# Changing a minibinder against a GerMN domain

An arginine stands out among the threonines of one loop in the target, a GerMN domain-containing protein from Actinomycetes. Arginine can offer a partner a positive charge, hydrogen bond donors and a long side chain to lean on. The partner here is a helical minibinder of 68 residues.

Target sequence: MSARWVRATAVALALAAGALTSGCGVGPSGVEDGGEAPTGLAGGPTLYFVDDGGRLRPDTRDTGRLGTVLGAIQLLMADVDPTEAGLHSEIPPTTTRTVVEDAGDYVTIYLPLRSAEISPVGMDQIICTAAAVVAASGRGVADVAIAVRPTHGDVVTRPCPVVG

Starting binder: QRERERQRERNYQEALRVIQENADEDDEEFSFENQLRWFMAFMGLPPSEVARNAERYDSFADFIAAFQ

A model of the two together, with the target as the first chain:
């Protein structure tokens, strides 16, 4: 009874052919075509919004400089209209400003909401927006703890699922 | 200097508003220690002040009555 091992031989040949065509078909032209000089591109924070599939999507603002974690969170929470269609925020609007304590290796975001008022993905919008500033500032994201402190409920200290 | 004093006053009033809006009659959910954390954050005061004042005062109202 030898029928089962014959199928394994055909799989090996397919892998070899795939590798050769991939190597020949991909030039550096796509990356180099996107390699425009940083002319007219001033740095700015990357804000995270949510698409219709519930996934976090970056929205980099052209503010002229990266700024602080506080500045990025203020933009995220004040700007409920993302620049691209099909994105939304799950962070409810607030009348009170956010405060951020940035101690270098520990960042605490004082969120003027109860934990029950914000969805898990809304919380991830905040965490990831802060993490993006940390990463772009040259700090190792794994070396900086990011905590979100609501008025009620537990402090959230999970890593950003999409940054770092 | 005068602008700095106005900013401190705005931060103070905003901190009080946040704490009062979130402190209901069963303050267990928004503890005195957490009210101090929020106050110190809004005022730009060091986190070490939270533990010090939590030991010195019995409530946020007592703390605020003594705060200048």
């Amino acid at each position: 009874m030898s029928a089962r091992w014959v199928r394994a031989t055909a799989v090996a040949l397919a892998l070899a052919a795939g590798a050769l065509t991939s190597g020949c078909g991909v030039g550096p032209s796509g990356v180099e075509d996107g390699g425009e000089a940083p002319t007219g591109l001033a740095g700015g924070p990357t804000l995270y919004f949510v698409d219709d599939g519930g996934r976090l999507r970056p929205d980099t603002r052209d503010t002229g400089r990266l700024g602080t974690v506080l500045g990025a969170i203020q933009l995220l929470m004040a700007d409920v209209d993302p620049t691209e269609a099909g994105l939304h925020s799950e962070i409810p609007p607030t009348t009170t400003r956010t405060v951020v304590e940035d101690a270098g290796d520990y960042v605490t975001i004082y969120l003027p909401l109860r934990s029950a008022e914000i969805s898990p993905v809304g919380m991830d919008q905040i965490i990831c927006t802060a993490a993006a500033v940390v990463a772009a500032s040259g700090r190792g994201v794994a070396d900086v703890a990011i905590a979100v402190r609501p008025t009620h409920g537990d402090v959230v200290t999970r890593p950003c699922p999409v940054v770092g | 200097q005068r602008e700095r004093e106005r900013q401190r006053e705005r931060n103070y009033q905003e901190a009080l508003r946040v704490i009062q809006e979130n402190a209901d009659e069963d303050d267990e959910e928004f503890s005195f220690e957490n009210q101090l954390r929020w106050f110190m954050a809004f005022m730009g005061l060091p986190p070490s002040e939270v533990a010090r004042n939590a030991e010195r005062y019995d409530s946020f109202a007592d703390f605020i009555a003594a705060f200048q």

Every structure and outcome here is computed rather than measured. Each mutant is made from the current lead, the best design so far, and compared with it. Residues numbered above 68, including that arginine, R97, belong to the target.

## E14H, E29L and F30H

Together, E14H, E29L and F30H are predicted to make the design bind far worse. In the starting binder, E14 on helix 1 forms a salt bridge with target R97 and hydrogen bonds to its backbone, while loop residues E29 and F30 rest against H152. The mutant cannot be placed reliably on the target. Losing the charge pair is a plausible cause, but any of the changes could contribute. None is kept.

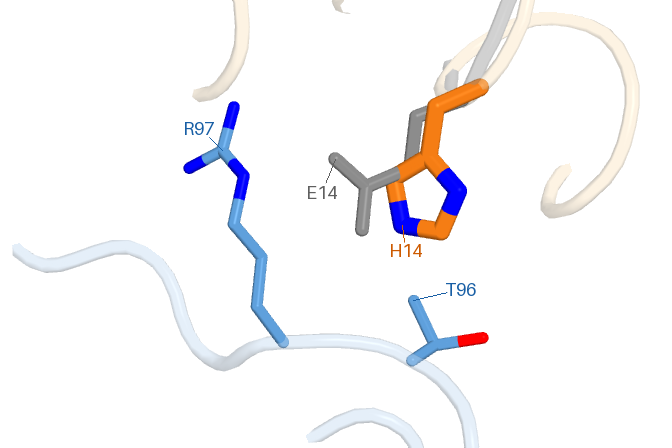
E14H is overlaid on the earlier pose beside target T96 and R97, with the old side chain gray, the new one orange and the target's residues blue. Only one of the repeated predictions is pictured each time, with dashes for its possible hydrogen bonds; the description keeps to bonds found in a majority of the models.

## W38Y

Against the current lead, W38Y gives weaker predicted binding. Binder W38, on helix 2, lies across target Y110, L111, P112, P150 and T151. With tyrosine there, no dependable arrangement emerges. Its smaller ring probably cannot cover the patch as tryptophan's fused rings do, and W38 stays.

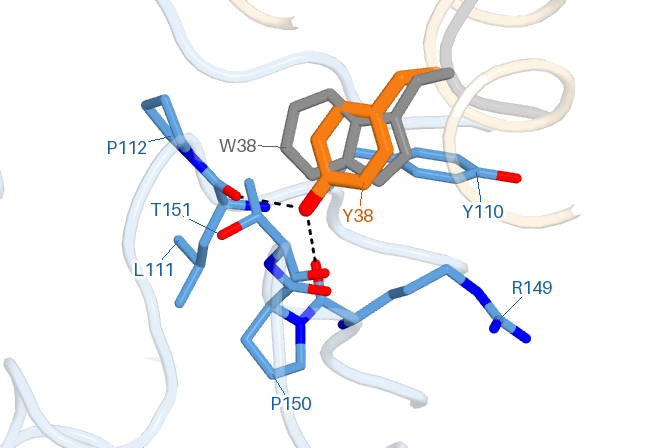
W38Y is shown among target Y110, L111, P112, R149, P150 and T151.

## P47Q

With P47Q, predicted binding holds steady. Proline on helix 3 has no lasting contact with the target, whereas glutamine hydrogen bonds to E101 and Y110. The binder also shifts, and its N34 loses a hydrogen bond to the T151 backbone. Gains and losses may cancel, particularly since exposed polar groups already bond with water. The change is not adopted.

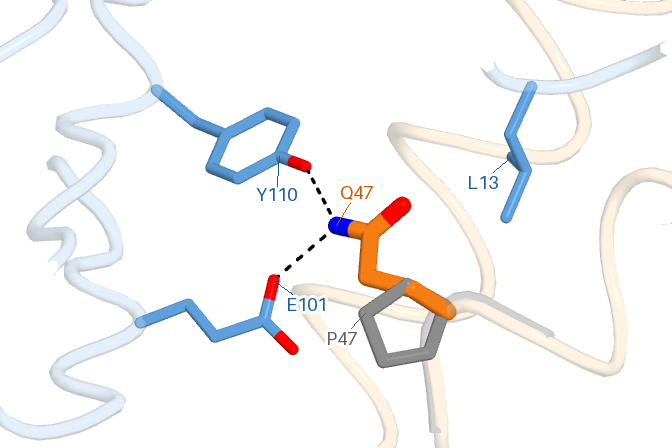
P47Q appears near target E101 and Y110, with the old binder overlaid on the new pose.

## F42Y

F42Y moves predicted binding upward. Phenylalanine on helix 2 sits against target T96, R97 and V99. Tyrosine preserves those contacts and adds a hydrogen bond to the R97 backbone, suggesting that this spot suits a ring with a polar tip. In the accompanying shift, binder R37 settles against Y110 and R149, while N34 loses its bond to the T151 backbone. This mutant becomes the current lead.

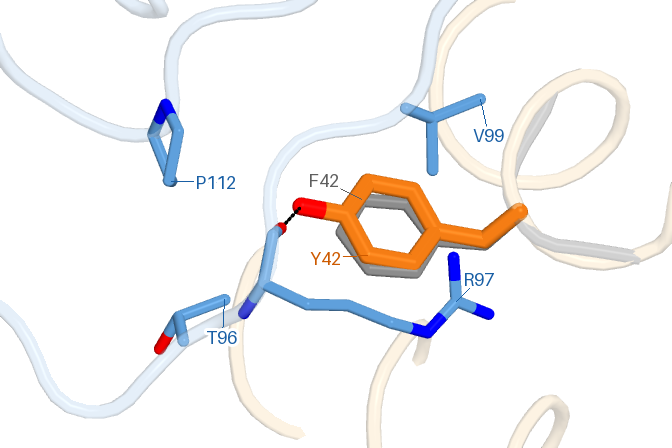
F42Y is shown with target T96, R97, V99 and P112, with the old binder overlaid on the new pose.

## F30Y and L45P

According to the prediction, F30Y with L45P makes the binder worse at holding the target. Binder F30 lies against T151 and H152, but the mutant sits differently, and its tyrosine only grazes D154. Loop position 45 has no consistent contact before or after. The added hydroxyl may fit poorly, or proline may distort its loop; this pair cannot tell us which. Both are discarded.

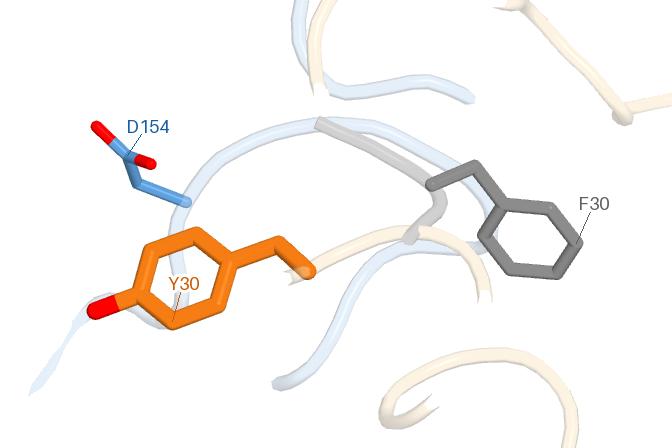
F30Y appears near target D154, with the old binder overlaid on the new pose.

## A41F and Y42L

The mutant carrying A41F and Y42L is expected to bind far more loosely than the current lead. On helix 2, A41 originally touches target Y110, and Y42 covers T96, R97 and V99. The mutant docks another way, with F41 against T151 and L42 against Y110. Extra bulk at 41 may crowd the interface just as the ring and hydroxyl disappear from 42. The current lead stands.

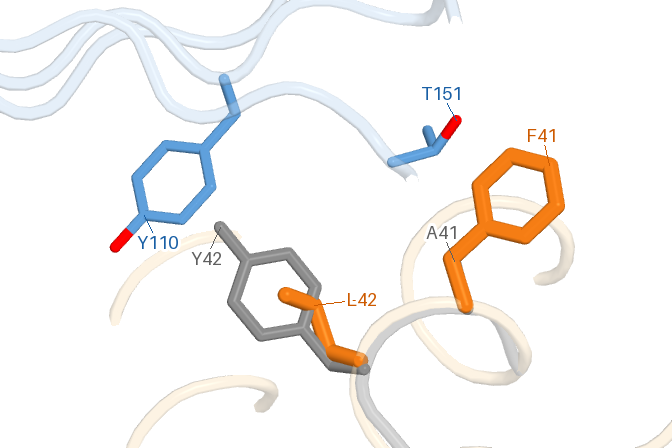
A41F and Y42L are shown with target Y110 and T151, with the old binder overlaid on the new pose.

## N22A, E29D and P47S

In the model, N22A, E29D and P47S make the design bind better. On helix 1, alanine gives up the hydrogen bond from N22 to T151 and the packing against H152, but still touches T151 and bonds to H152 through its own backbone. D29 stays against H152 without the bond that E29 makes to the G153 backbone. S47 brushes E101. As the binder shifts, its E25 meets H152 and its D27 lets go.

These contacts do not readily explain the gain, and no single change can be credited. All three enter the current lead.

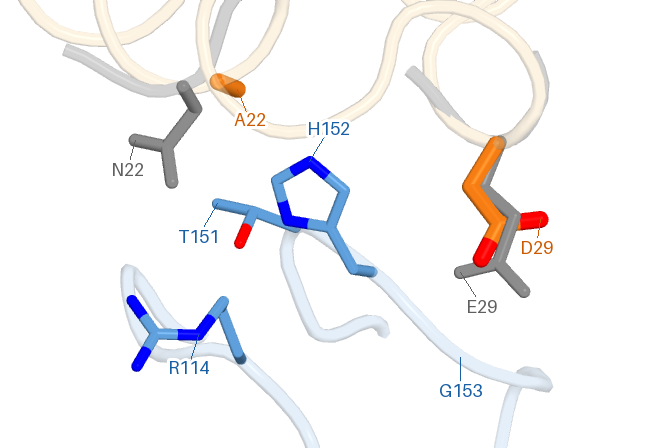
N22A and E29D are shown with target R114, T151, H152 and G153.

## V18L

Compared with the current lead, V18L is equivalent in predicted binding. Both valine and leucine on helix 1 rest against target T96, although binder A22 loses contact with T151 in the mutant. The position appears to tolerate a larger aliphatic group without profiting from it. Valine remains.

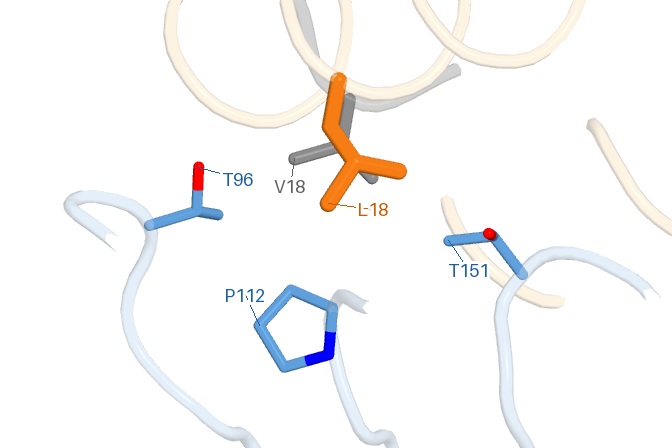
V18L is shown beside target T96, P112 and T151.

## E14N, W38Y and Y42N

With E14N, W38Y and Y42N, predicted binding deteriorates sharply. The changes remove the charge that pairs with target R97, shrink the ring lying over Y110 and P112, and take away the ring against R97 and V99. The resulting complex is too uncertain for its contacts to be read. W38Y is already unfavorable alone, and the larger drop suggests further harm from one or both asparagines. Nothing carries forward.

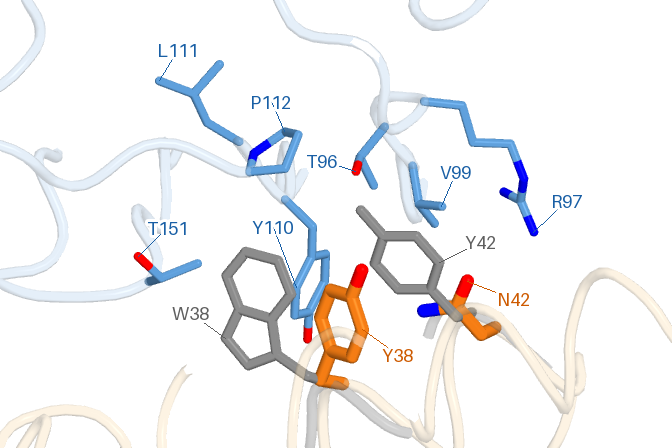
W38Y and Y42N are overlaid on the earlier pose near target R97, V99, Y110, P112 and T151.

## D26P and A65E

For D26P with A65E, the direction of predicted binding is upward. Loop residue D26 only skims target H152, and proline makes no persistent contact. Neither does position 65, on helix 4, before or after. The binder shifts, but direct contacts do not account for the result. Proline might stiffen the loop, or glutamate might favorably alter the surface charge. Both changes join the current lead.

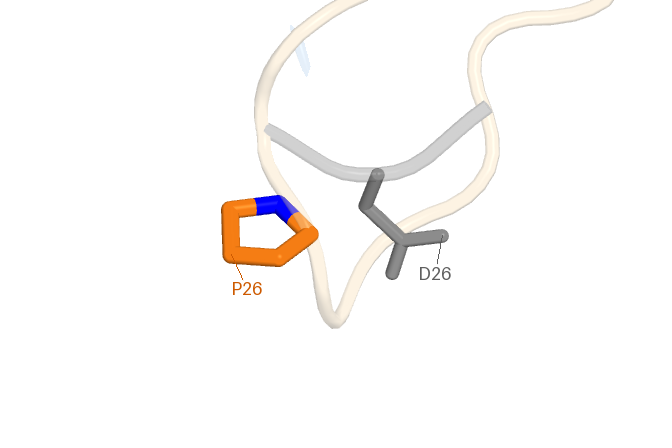
D26P is shown with the old binder overlaid on the new pose and no target residue near enough to draw.

## N11Y, R17Y and E28Y

The prediction is that N11Y, R17Y and E28Y leave the binder less able to hold the target. On helix 1, Y11 leans on R97 where N11 hydrogen bonds to it, and position 17 remains at the fringe of T96. In the loop, Y28 touches T151 as well as H152. The binder takes up a different position, suggesting that large rings fit poorly in place of at least one of these polar residues. The mutant is set aside.

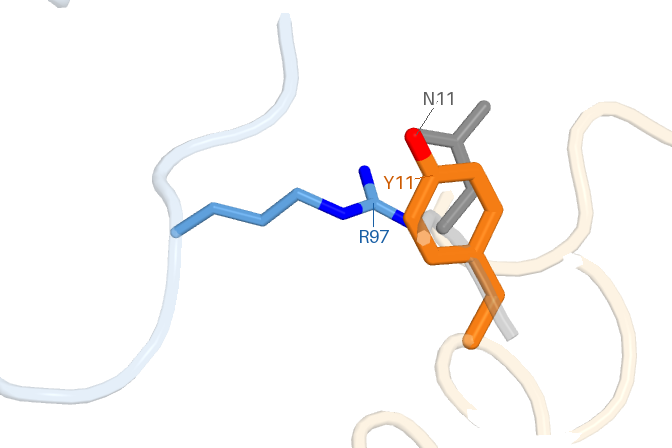
N11Y is shown next to target R97.

## S47K

S47K is expected to bind on par with the current lead. Serine on helix 3 scarcely reaches target E101, while lysine forms a salt bridge with it as the binder shifts. The cost of immobilizing lysine and displacing water may offset the attraction. As with glutamine here, a new contact brings no clear benefit, and S47 stays.

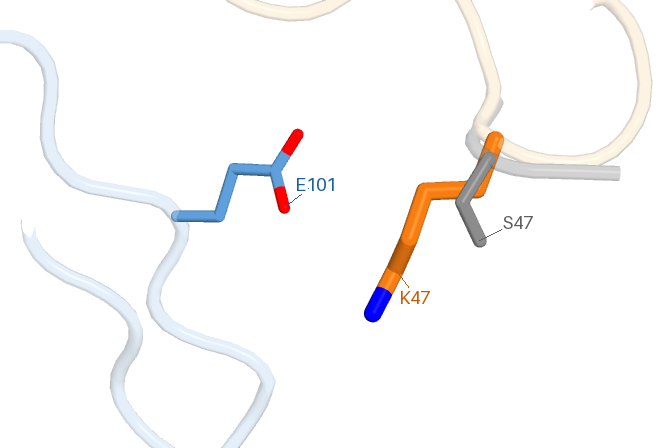
S47K is shown next to target E101.

## W38L

W38L is predicted to make the design bind far worse. In the current lead, tryptophan spans target Y110, L111, P112, R149, P150 and T151; with leucine, the model finds no convincing placement. Taken with W38Y, this suggests that being hydrophobic or aromatic is not enough, and that the patch favors the breadth of tryptophan. W38 is retained.

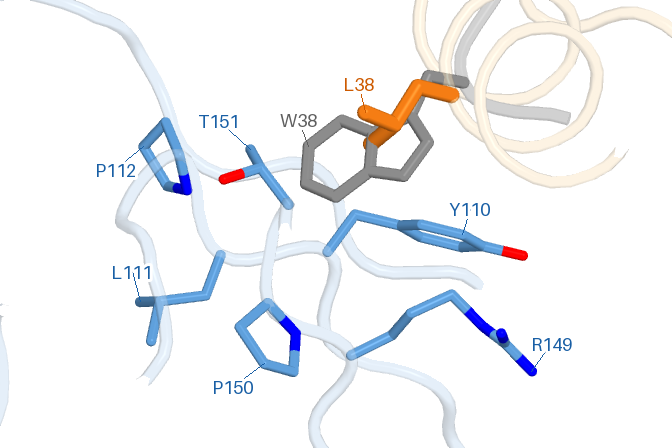
W38L is shown among target Y110, L111, P112, R149, P150 and T151.

## E14D

Against the current lead, E14D gives stronger predicted binding. Aspartate keeps the salt bridge with target R97 and the contact with T96, but loses glutamate's packing against R97 and the hydrogen bond to its backbone. The binder shifts, bringing its V18 against P112 and letting E21 hydrogen bond to T95. The shorter acid may therefore help by seating helix 1 more favorably. This mutant becomes the current lead.

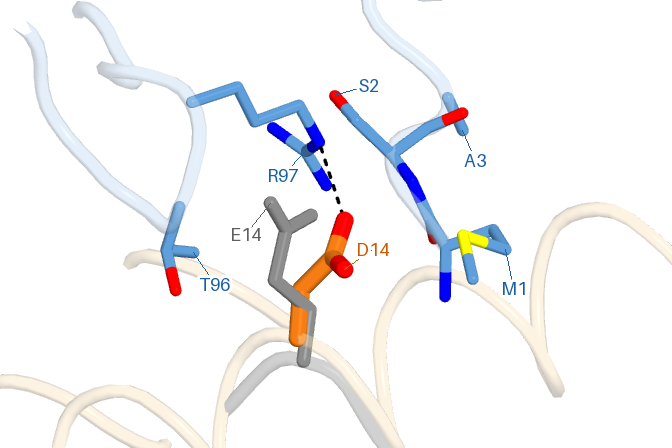
E14D is shown beside target T96 and R97.

## Y42A

With Y42A, predicted binding deteriorates greatly. Tyrosine covers target T96, R97 and V99 and bonds to the R97 backbone. Alanine leaves only a methyl group, and the model gives no trustworthy arrangement. Since phenylalanine supports the same packing in the starting binder, the ring probably provides the foundation and the hydroxyl a refinement. Y42 stays.

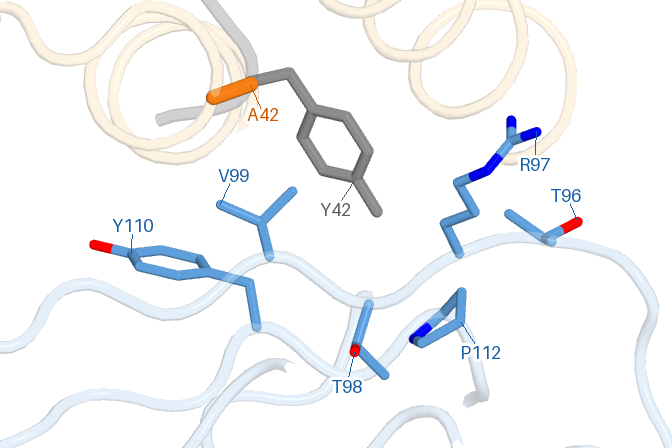
Y42A is shown with target T96, R97, T98, V99, Y110 and P112.

## D14E, E28D and Y42F

Together, D14E, E28D and Y42F send predicted binding steeply downward. E14 regains its bond to the R97 backbone, and F42 keeps the ring contacts but lacks the hydroxyl, bonding to R97 through its own backbone instead. In the loop, E28 pairs with target R114 and touches H152, whereas the shorter D28 holds neither. Binder R17 gains a hydrogen bond to T96, but V18 leaves P112 and E21 leaves T95.

Two changes undo earlier gains, so the cost of E28D itself is unknown. None is kept.

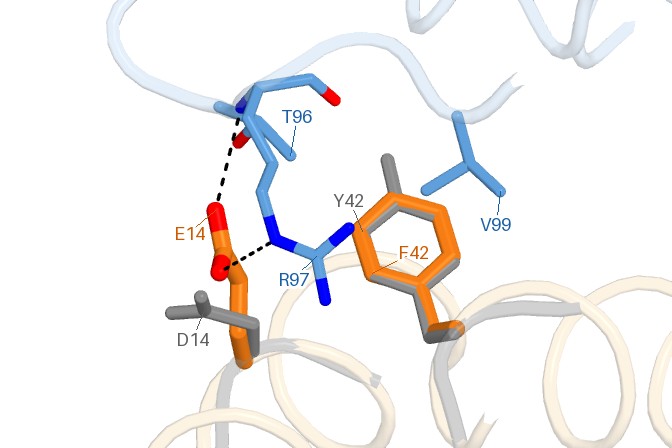
Y42F and D14E appear with target T96, R97 and V99, with the old binder overlaid on the new pose.

## The design with E14D, N22A, D26P, E29D, F42Y, P47S and A65E

The best design overall carries these seven changes and is predicted to bind far better than the starting binder.

Final binder: QRERERQRERNYQDALRVIQEAADEPDEDFSFENQLRWFMAYMGLPSSEVARNAERYDSFADFIEAFQ

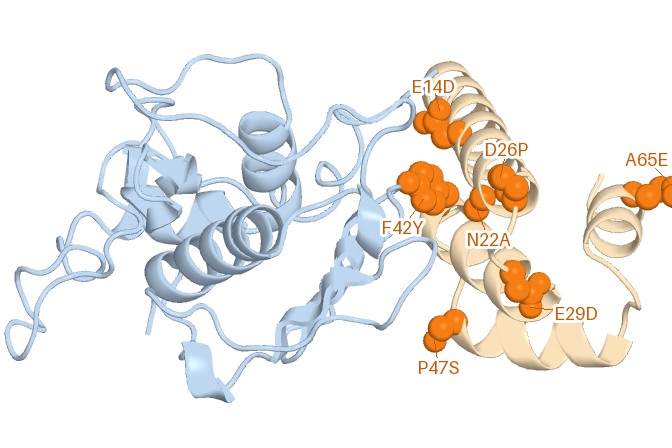
The final complex is shown with the target pale blue, the binder pale orange and the side chains that differ from the start as orange spheres.

## What this target wants from a binder

The predictions favor two aromatic anchors on helix 2: tryptophan at 38 for the broad patch around target Y110 and P112, and tyrosine at 42 to cover T96, R97 and V99 while bonding to the backbone. On helix 1, they favor aspartate at 14 to pair with R97, and accept valine or leucine at 18.

Other preferences rest on grouped changes and are less certain. They include alanine at 22 and 41, asparagine at 11, proline at 26, phenylalanine at 30, and glutamate at 28, which reaches target R114.

The predictions argue against shrinking either anchor and, more tentatively, against replacing several polar residues with bulky rings. Reaching from position 47 to target E101 adds contacts without improving predicted binding.